# Designing a minibinder for a DUF1841 family protein

The target is a bacterial DUF1841 family protein.

Target sequence: MRSTGTSARQTGCKNVKSYDPFSPPDPGDWQSLDELERIILVLEYHRGAGGEQPNEQAHATIHAVVENQIALLDETPVRATLERLIGEGLDRHDAIHAIGSVLANFLQEVLADDKPVPGVYERYYEELDKLSADNWLREFI

Starting binder: MISNRELLERLKRLLKQLAKENPGIKDVYETFEEMMEITDDIDELVAVGIVALFRALAASAKEEQ

Here is the predicted structure of the unmutated complex.
């Protein structure tokens, strides 16, 4: 088959060749990637799993940000939230999605206001404290 | 849900305002501006803008701690 339209994107990082939400790379390796490289890796995962969807880059971006926050270990509450949700019954990918839904709602709220909101990141963390596997599963349908 | 074009316009405005209010994130904003000169791909620009926004917001939260 001769198709020269779109070529697959290639990262230049040999330490991180693909992203798997169930077996994420070492936090240091993840943090060493450029921001766009992380987003591309997550995007490629989702395209391989389910094909292209509307807003797939924004979705992949949210996932990448959540993984960045997890890789910061104790600097944010996000890793602890992830572990709590897994303990409550979500698999790792579902837990990332649950955290990502909170972040995405938060993003929409921030973008609806043209003004800077300097204390707003604490509200994100406060909403994570309220997040539970039961609430996520009840609203996921 | 707003379109990616509208999302990008809102990201531009918010990032510019945050950079004006917080010199510590000026490099984040300048990187985003450089990407706008390099590509016309709205989806890539939205992705870079979202990352830039969360970096800016995280920097602001650390200053309040």
């Amino acid at each position: 088959m001769r198709s020269t339209g779109t070529s697959a994107r290639q990262t230049g990082c040999k330490n991180v060749k693909s992203y798997d939400p169930f077996s994420p790379p070492d936090p240091g390796d993840w943090q060493s990637l450029d921001e766009l490289e992380r987003i591309i890796l997550v995007l490629e995962y989702h395209r391989g799993a389910g094909g292209e969807q509307p807003n797939e880059q924004a979705h992949a971006t949210i996932h990448a940000v959540v993984e960045n926050q997890i890789a910061l270990l104790d600097e944010t509450p996000v890793r602890a939230t992830l572990e709590r949700l897994i303990g409550e019954g979500l698999d790792r990918h579902d837990a990332i999605h649950a955290i990502g839904s909170v972040l995405a709602n938060f993003l929409q709220e921030v973008l609806a206001d043209d003004k800077p909101v300097p204390g707003v990141y604490e509200r994100y963390y406060e909403e994570l404290d309220k997040l539970s596997a039961d609430n996520w599963l009840r609203e996921f349908i | 849900m707003i379109s990616n074009r509208e999302l990008l316009e809102r990201l531009k405005r918010l990032l510019k305002q945050l950079a004006k209010e917080n010199p510590g994130i000026k490099d984040v904003y300048e990187t985003f501006e450089e990407m706008m000169e390099i590509t016309d791909d709205i989806d890539e620009l939205v992705a870079v803008g979202i990352v830039a926004l969360f970096r800016a917001l995280a920097a602001s939260a650390k200053e309040e701690q």

All structures and binding outcomes here are computed predictions, unconfirmed by measurement.

## Helix 1 and the target's L111

How would binding shift with L7F/R55L in the template (the best design so far, initially the starting binder)?

Result: It is predicted to weaken. In the template, binder L7 packs against target L111, and R55, on helix 3, grazes target E35. The mutant cannot be placed reliably, and either change could be responsible.

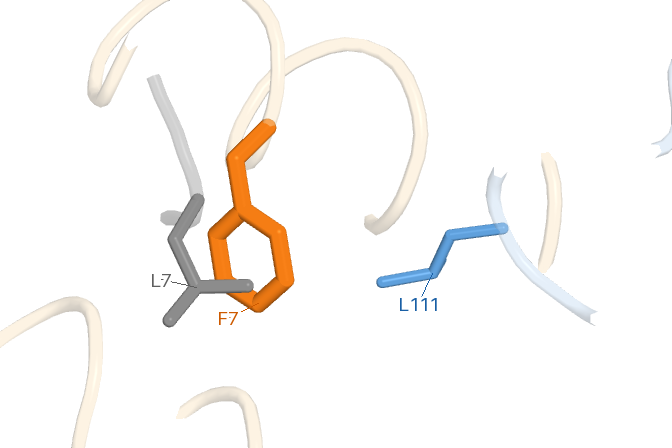
L7F beside target L111, with the old side chain gray, the new one orange and target residues blue. Each close-up shows one of several predicted models, with close polar atoms joined by dashes; a bond that most other predictions lack is treated as absent in the text.

Would R10Y make the binder bind any differently?

Result: Essentially no differently, by prediction. Binder R10 rests on target L111, but the tyrosine mutant's position is uncertain, leaving no contacts to interpret.

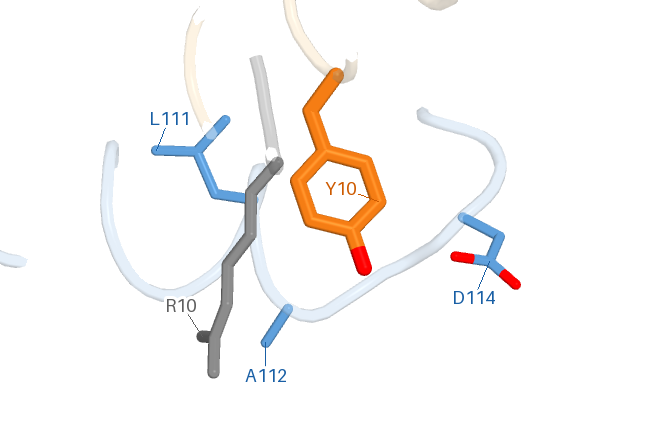
R10Y near target L111, A112 and D114.

## Helix 3 near the target's T61 and E35

Does A47S give better affinity than the template has?

Result: No, predicted affinity is about equal. Serine keeps alanine's contact with target T61, adds a hydrogen bond to it and touches target I39. A new hydrogen bond may only repay the cost of shedding water.

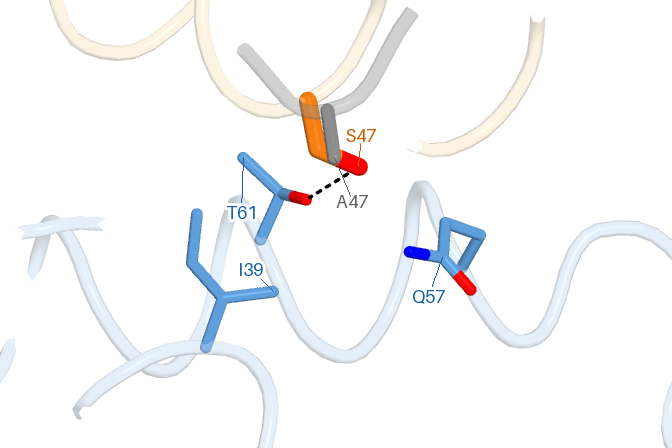
A47S with target I39, Q57 and T61.

If only improved binders are worth making, does A47S/R55K/S60Q qualify?

Result: It does; predicted binding goes up, and this becomes the template. Binder S47 hydrogen-bonds to target Q57 and T61. K55 forms a salt bridge with target E35, which arginine only grazed, though it also nears the positive target R38. Position 60 makes no lasting contact before or after. A47S alone was neutral, so the gain seems to need at least one other change.

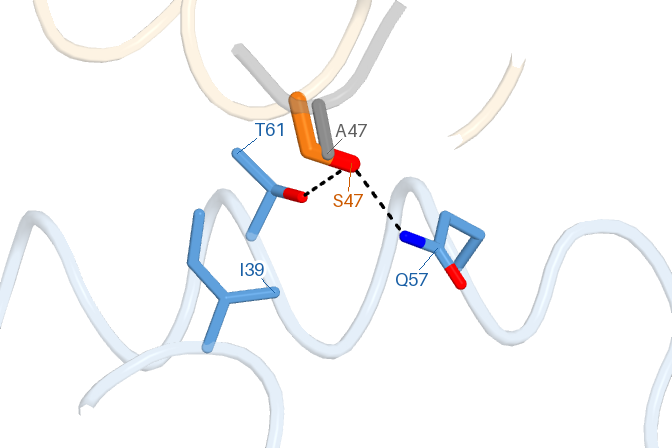
A47S in the triple mutant, with target I39, Q57 and T61.

Should L14I/K55Q/L57N be avoided?

Result: Yes, predicted binding drops. Binder L14 on helix 1 skims the target from V110 to P116, K55 pairs with target E35, and L57 packs against target F106, V110 and Y121. No dependable complex emerges. Losing a charge and putting an amide on a hydrophobic surface could both contribute.

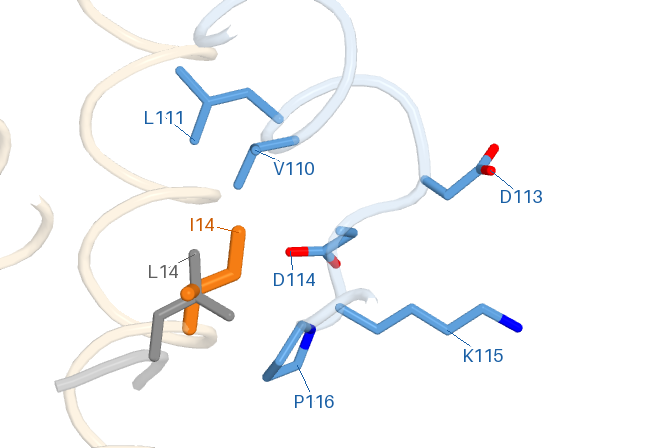
L14I near target V110, L111, D114 and P116.

## The target's hydrophobic patch

What would L11A/E21R/F54R do to binding?

Result: It would likely weaken greatly. In the template, binder L11 packs against target L111, E21 brushes target P116, and F54 sits among target V65, L103, F106 and L107. The mutant has no trustworthy placement. Burying arginine's charge in that oily patch is a plausible cause.

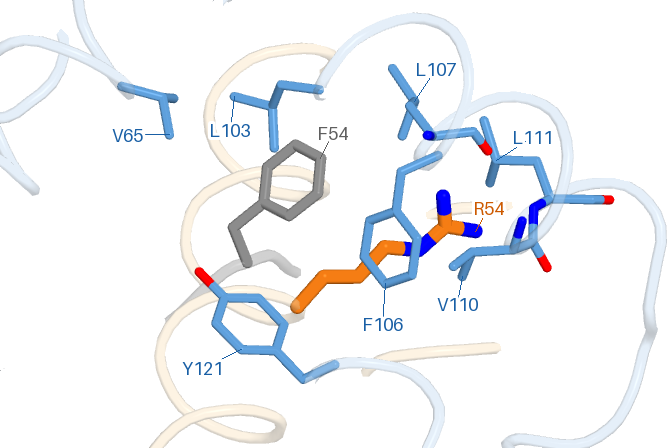
F54R overlaid on the template's pose, with target V65, L103, F106 and L107.

Would I50V/F54R bind differently from the template?

Result: Yes, far more weakly in the prediction, again without a reliable complex. Valine shortens binder I50, which lies against target T61 and L107. Arginine at 54 is common to both large losses, making it the main suspect, though it is never tested alone.

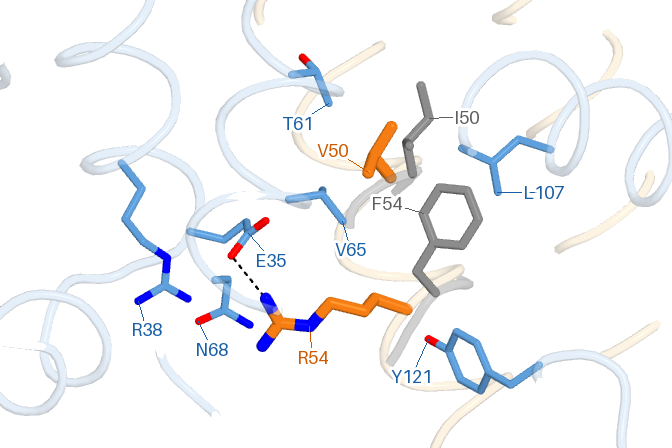
F54R and I50V with target E35, T61, V65 and L107.

## The ends of helix 3, and helix 2

Does A58Q improve affinity?

Result: No, computed affinity is about equal. Glutamine touches target Y121 just as alanine does, so its extra length finds no new partner. Binder K55 is no longer close to target R38, without evident benefit.

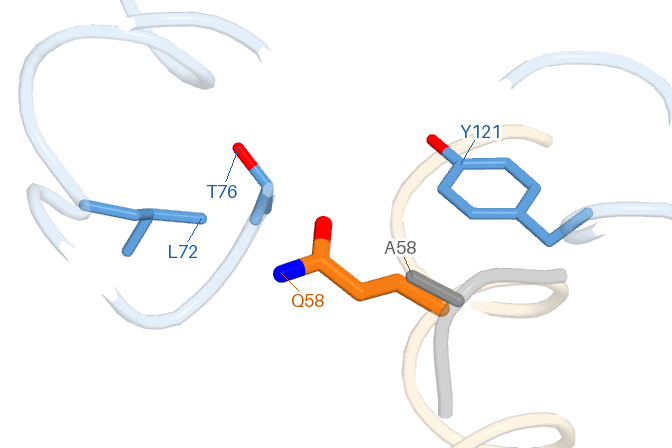
A58Q near target L72, T76 and Y121.

On a budget reserved for improvements, does D43E earn a place?

Result: It doesn't; predicted binding is flat. At the start of helix 3, either acid only brushes target Q57.

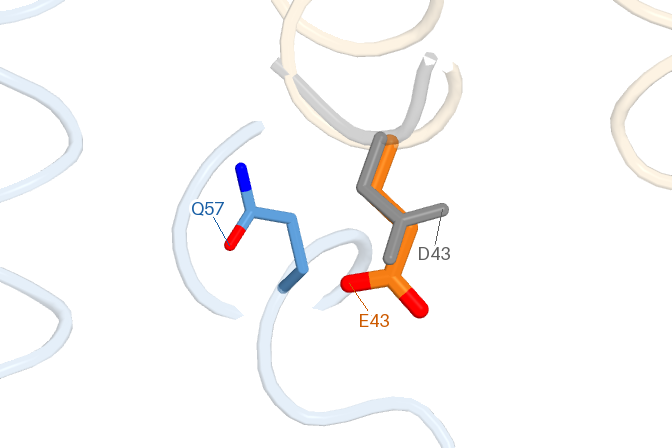
D43E beside target Q57.

Is A61Y a change to avoid?

Result: No, it boosts predicted binding and joins the template. Near the end of helix 3, alanine reaches only target Y121, whereas tyrosine also packs against target E122 and Y125. The broad ring probably covers enough new surface to outweigh binder L57's lost contact with target V110.

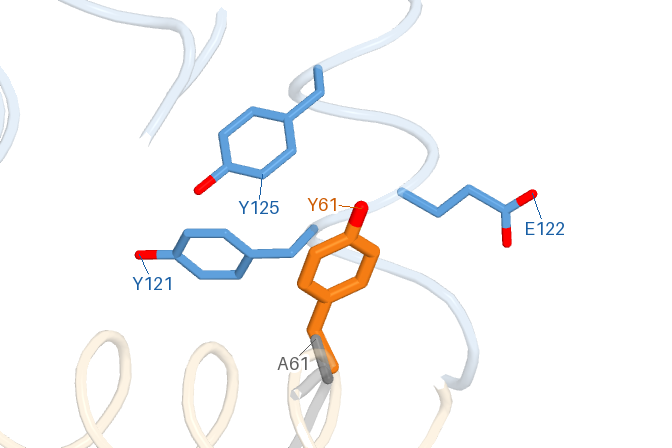
A61Y with target Y121, E122 and Y125.

How would binding respond to K26A?

Result: It would probably not shift. This position on binder helix 2 has no persistent target contact as either lysine or alanine.

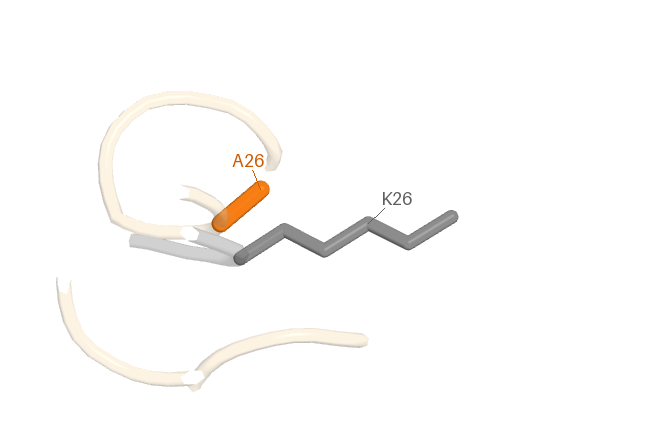
K26A, with no target residue close enough to draw.

## The middle of helix 3

Would I50L alter binding?

Result: Yes, it is predicted to be weaker. Leucine touches target T61 and L107 just as isoleucine does, but binder F54 loses target Y121 while L53 gains target L111. The different branching may nudge the helix out of its best fit.

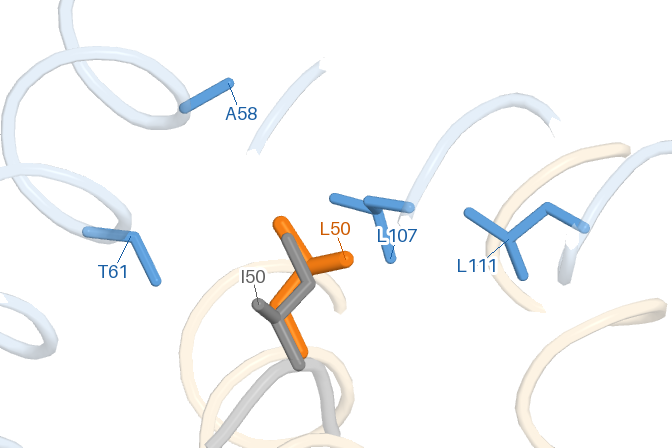
I50L with target T61, L107 and L111.

Does L7I/F54A offer better affinity?

Result: No, modelled affinity is about equal. Binder I7 only grazes target L111, and A54 keeps target V65 while giving up L103, L107 and Y121. The binder shifts, losing contacts with target V110, K115 and P116. New backbone hydrogen bonds, from binder R10 to target A112 and binder L57 to target Y125, may compensate, along with L57 packing against target F106.

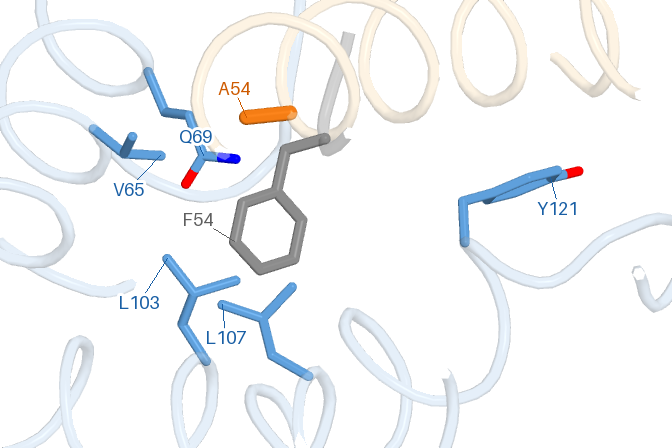
F54A with target V65, L103, L107 and Y121.

Does Q17A/E44I/F54A make the cut as an improvement?

Result: It doesn't; predicted binding goes down. Binder position 17 lets go of target P116, position 44 still touches target L36, and A54 again keeps only target V65. The binder shifts here too, but L57 does not gain its new contacts. Alanine at 54 seems tolerable only with compensation, though the other changes may share the blame.

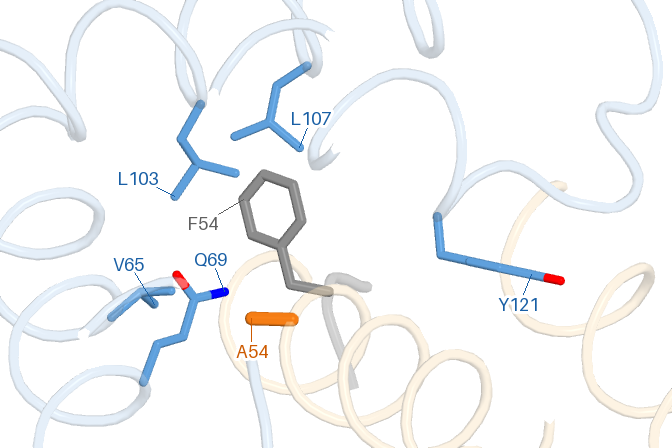
F54A in the triple mutant, with target V65, L103, L107 and Y121.

## Around the target's Y121 and E35

Should Y61V be avoided?

Result: Yes, predicted binding drops sharply, and no dependable complex forms. Valine removes the ring that lies against target Y121, E122 and Y125. Since alanine was tolerated here, valine's branching close to the backbone, which suits helices poorly, may add to the loss.

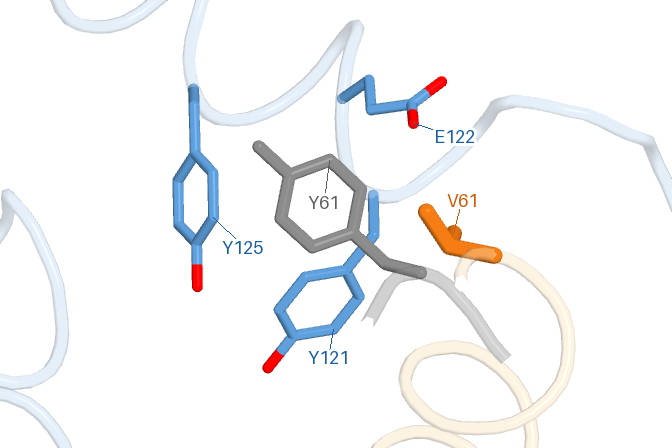
Y61V with target Y121, E122 and Y125.

How would binding shift with E21D/L53T/L57H?

Result: It would likely weaken a great deal. Binder position 21 loses its faint contact with target P116, and T53 only grazes target V110, where leucine packed. H57 keeps target V120 and Y121 and adds V110, but binder F54 loses Y121. More polar side chains probably suit this hydrophobic surface poorly, even when they touch it.

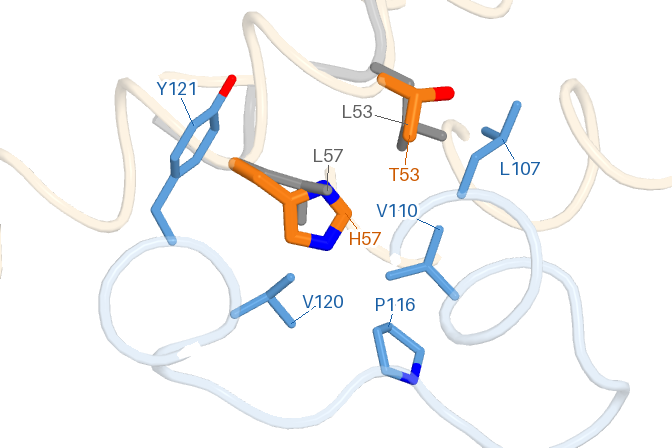
L57H and L53T with target V110, V120 and Y121.

Would L11K/E21V/L57F bind any differently?

Result: Yes, it is expected to bind far more weakly. In the template, binder L11 packs against target L111, E21 skims target P116, and L57 meets target V120 and Y121. The mutant's placement is uncertain. A charge facing L111 could be costly, but these changes cannot be separated here.

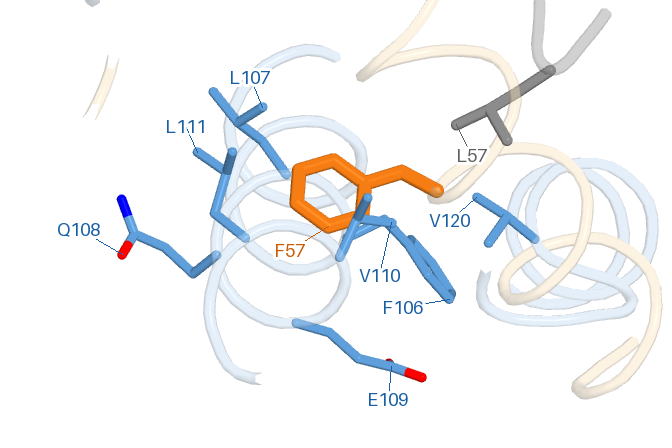
L57F overlaid on the template's pose, with target F106, V110 and V120.

Does V51A give better affinity than the template has?

Result: Yes, predicted affinity is better, and the change is kept. Both side chains touch target E35, while binder K55 loses its salt bridge there and L57 loses target V120. The contacts do not explain the gain; perhaps alanine relieves crowding or steadies the helix.

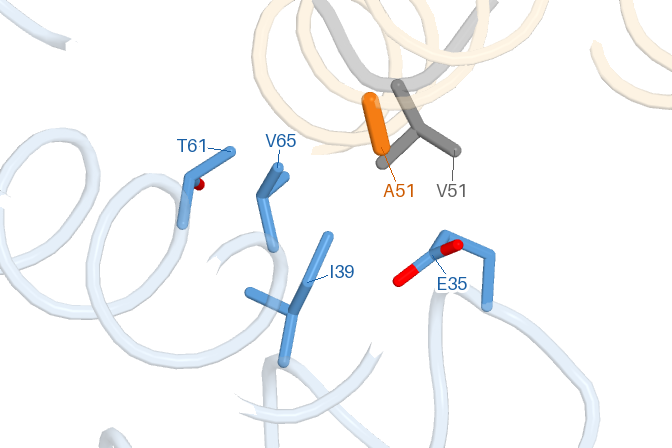
V51A with target E35, I39, T61 and V65.

With funds only for stronger binders, does R10S/L57F qualify?

Result: It does; predicted binding goes up, and both changes are kept. Binder S10 gives up arginine's hydrogen bond to the backbone of target L111 and only brushes that residue. F57 reaches target F106, V120 and Y121, where leucine touched only Y121. Binder F54 gains target F106 and Y124, and Q60 gains Y121, while helix 1 loses some contact with target K115 and P116.

Fuller aromatic packing is a plausible explanation, although neither change is isolated. The earlier loss with L57F may therefore have come from L11K or E21V.

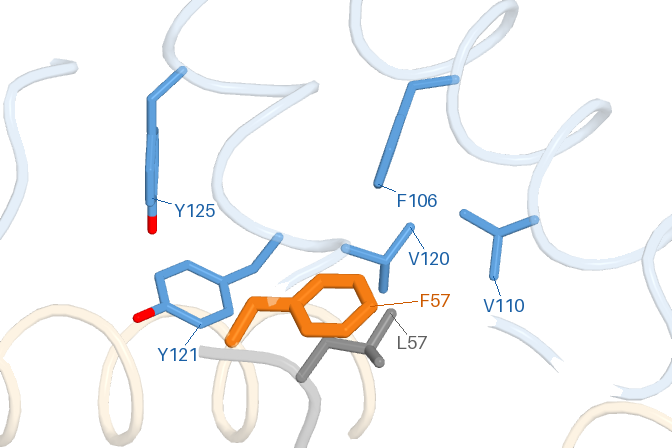
L57F with target F106, V120 and Y121.

## What this target wants

The best design carries R10S/A47S/V51A/R55K/L57F/S60Q/A61Y. It is predicted to bind far better than the starting binder, with a confidently modelled interface.

Final binder: MISNRELLESLKRLLKQLAKENPGIKDVYETFEEMMEITDDIDELVSVGIAALFKAFAAQYKEEQ

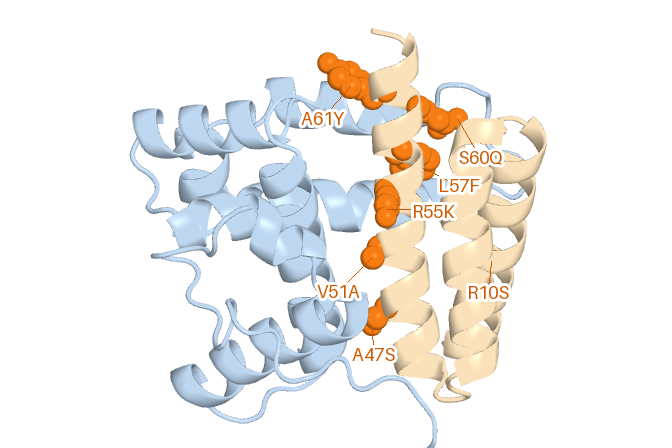
The final complex, with the target pale blue, the binder pale orange and changed side chains as orange spheres.

The predictions favor an interface carried by aromatic residues on binder helix 3. F54 sits against target V65, L103, F106, L107 and Y124, and F57 against F106, V120 and Y121. Y61 covers target Y121, Y125 and the E75 to P77 loop, where binder K62 forms a salt bridge with E75.

Earlier in that helix, they favor isoleucine at 50 and a small alanine at 51, and accommodate a hydrogen-bonding serine at 47. On helix 1, leucines at 7 and 11 keep hydrophobic contact with target L111. The changes tried alone at binder positions 26, 43 and 58 make little difference, and the salt bridge from K55 appears dispensable.

The predictions argue against leucine at 50 and valine at 61. On the less certain evidence of combined changes, they also disfavor charges at 11 and 54 and polar side chains at 53 and 57.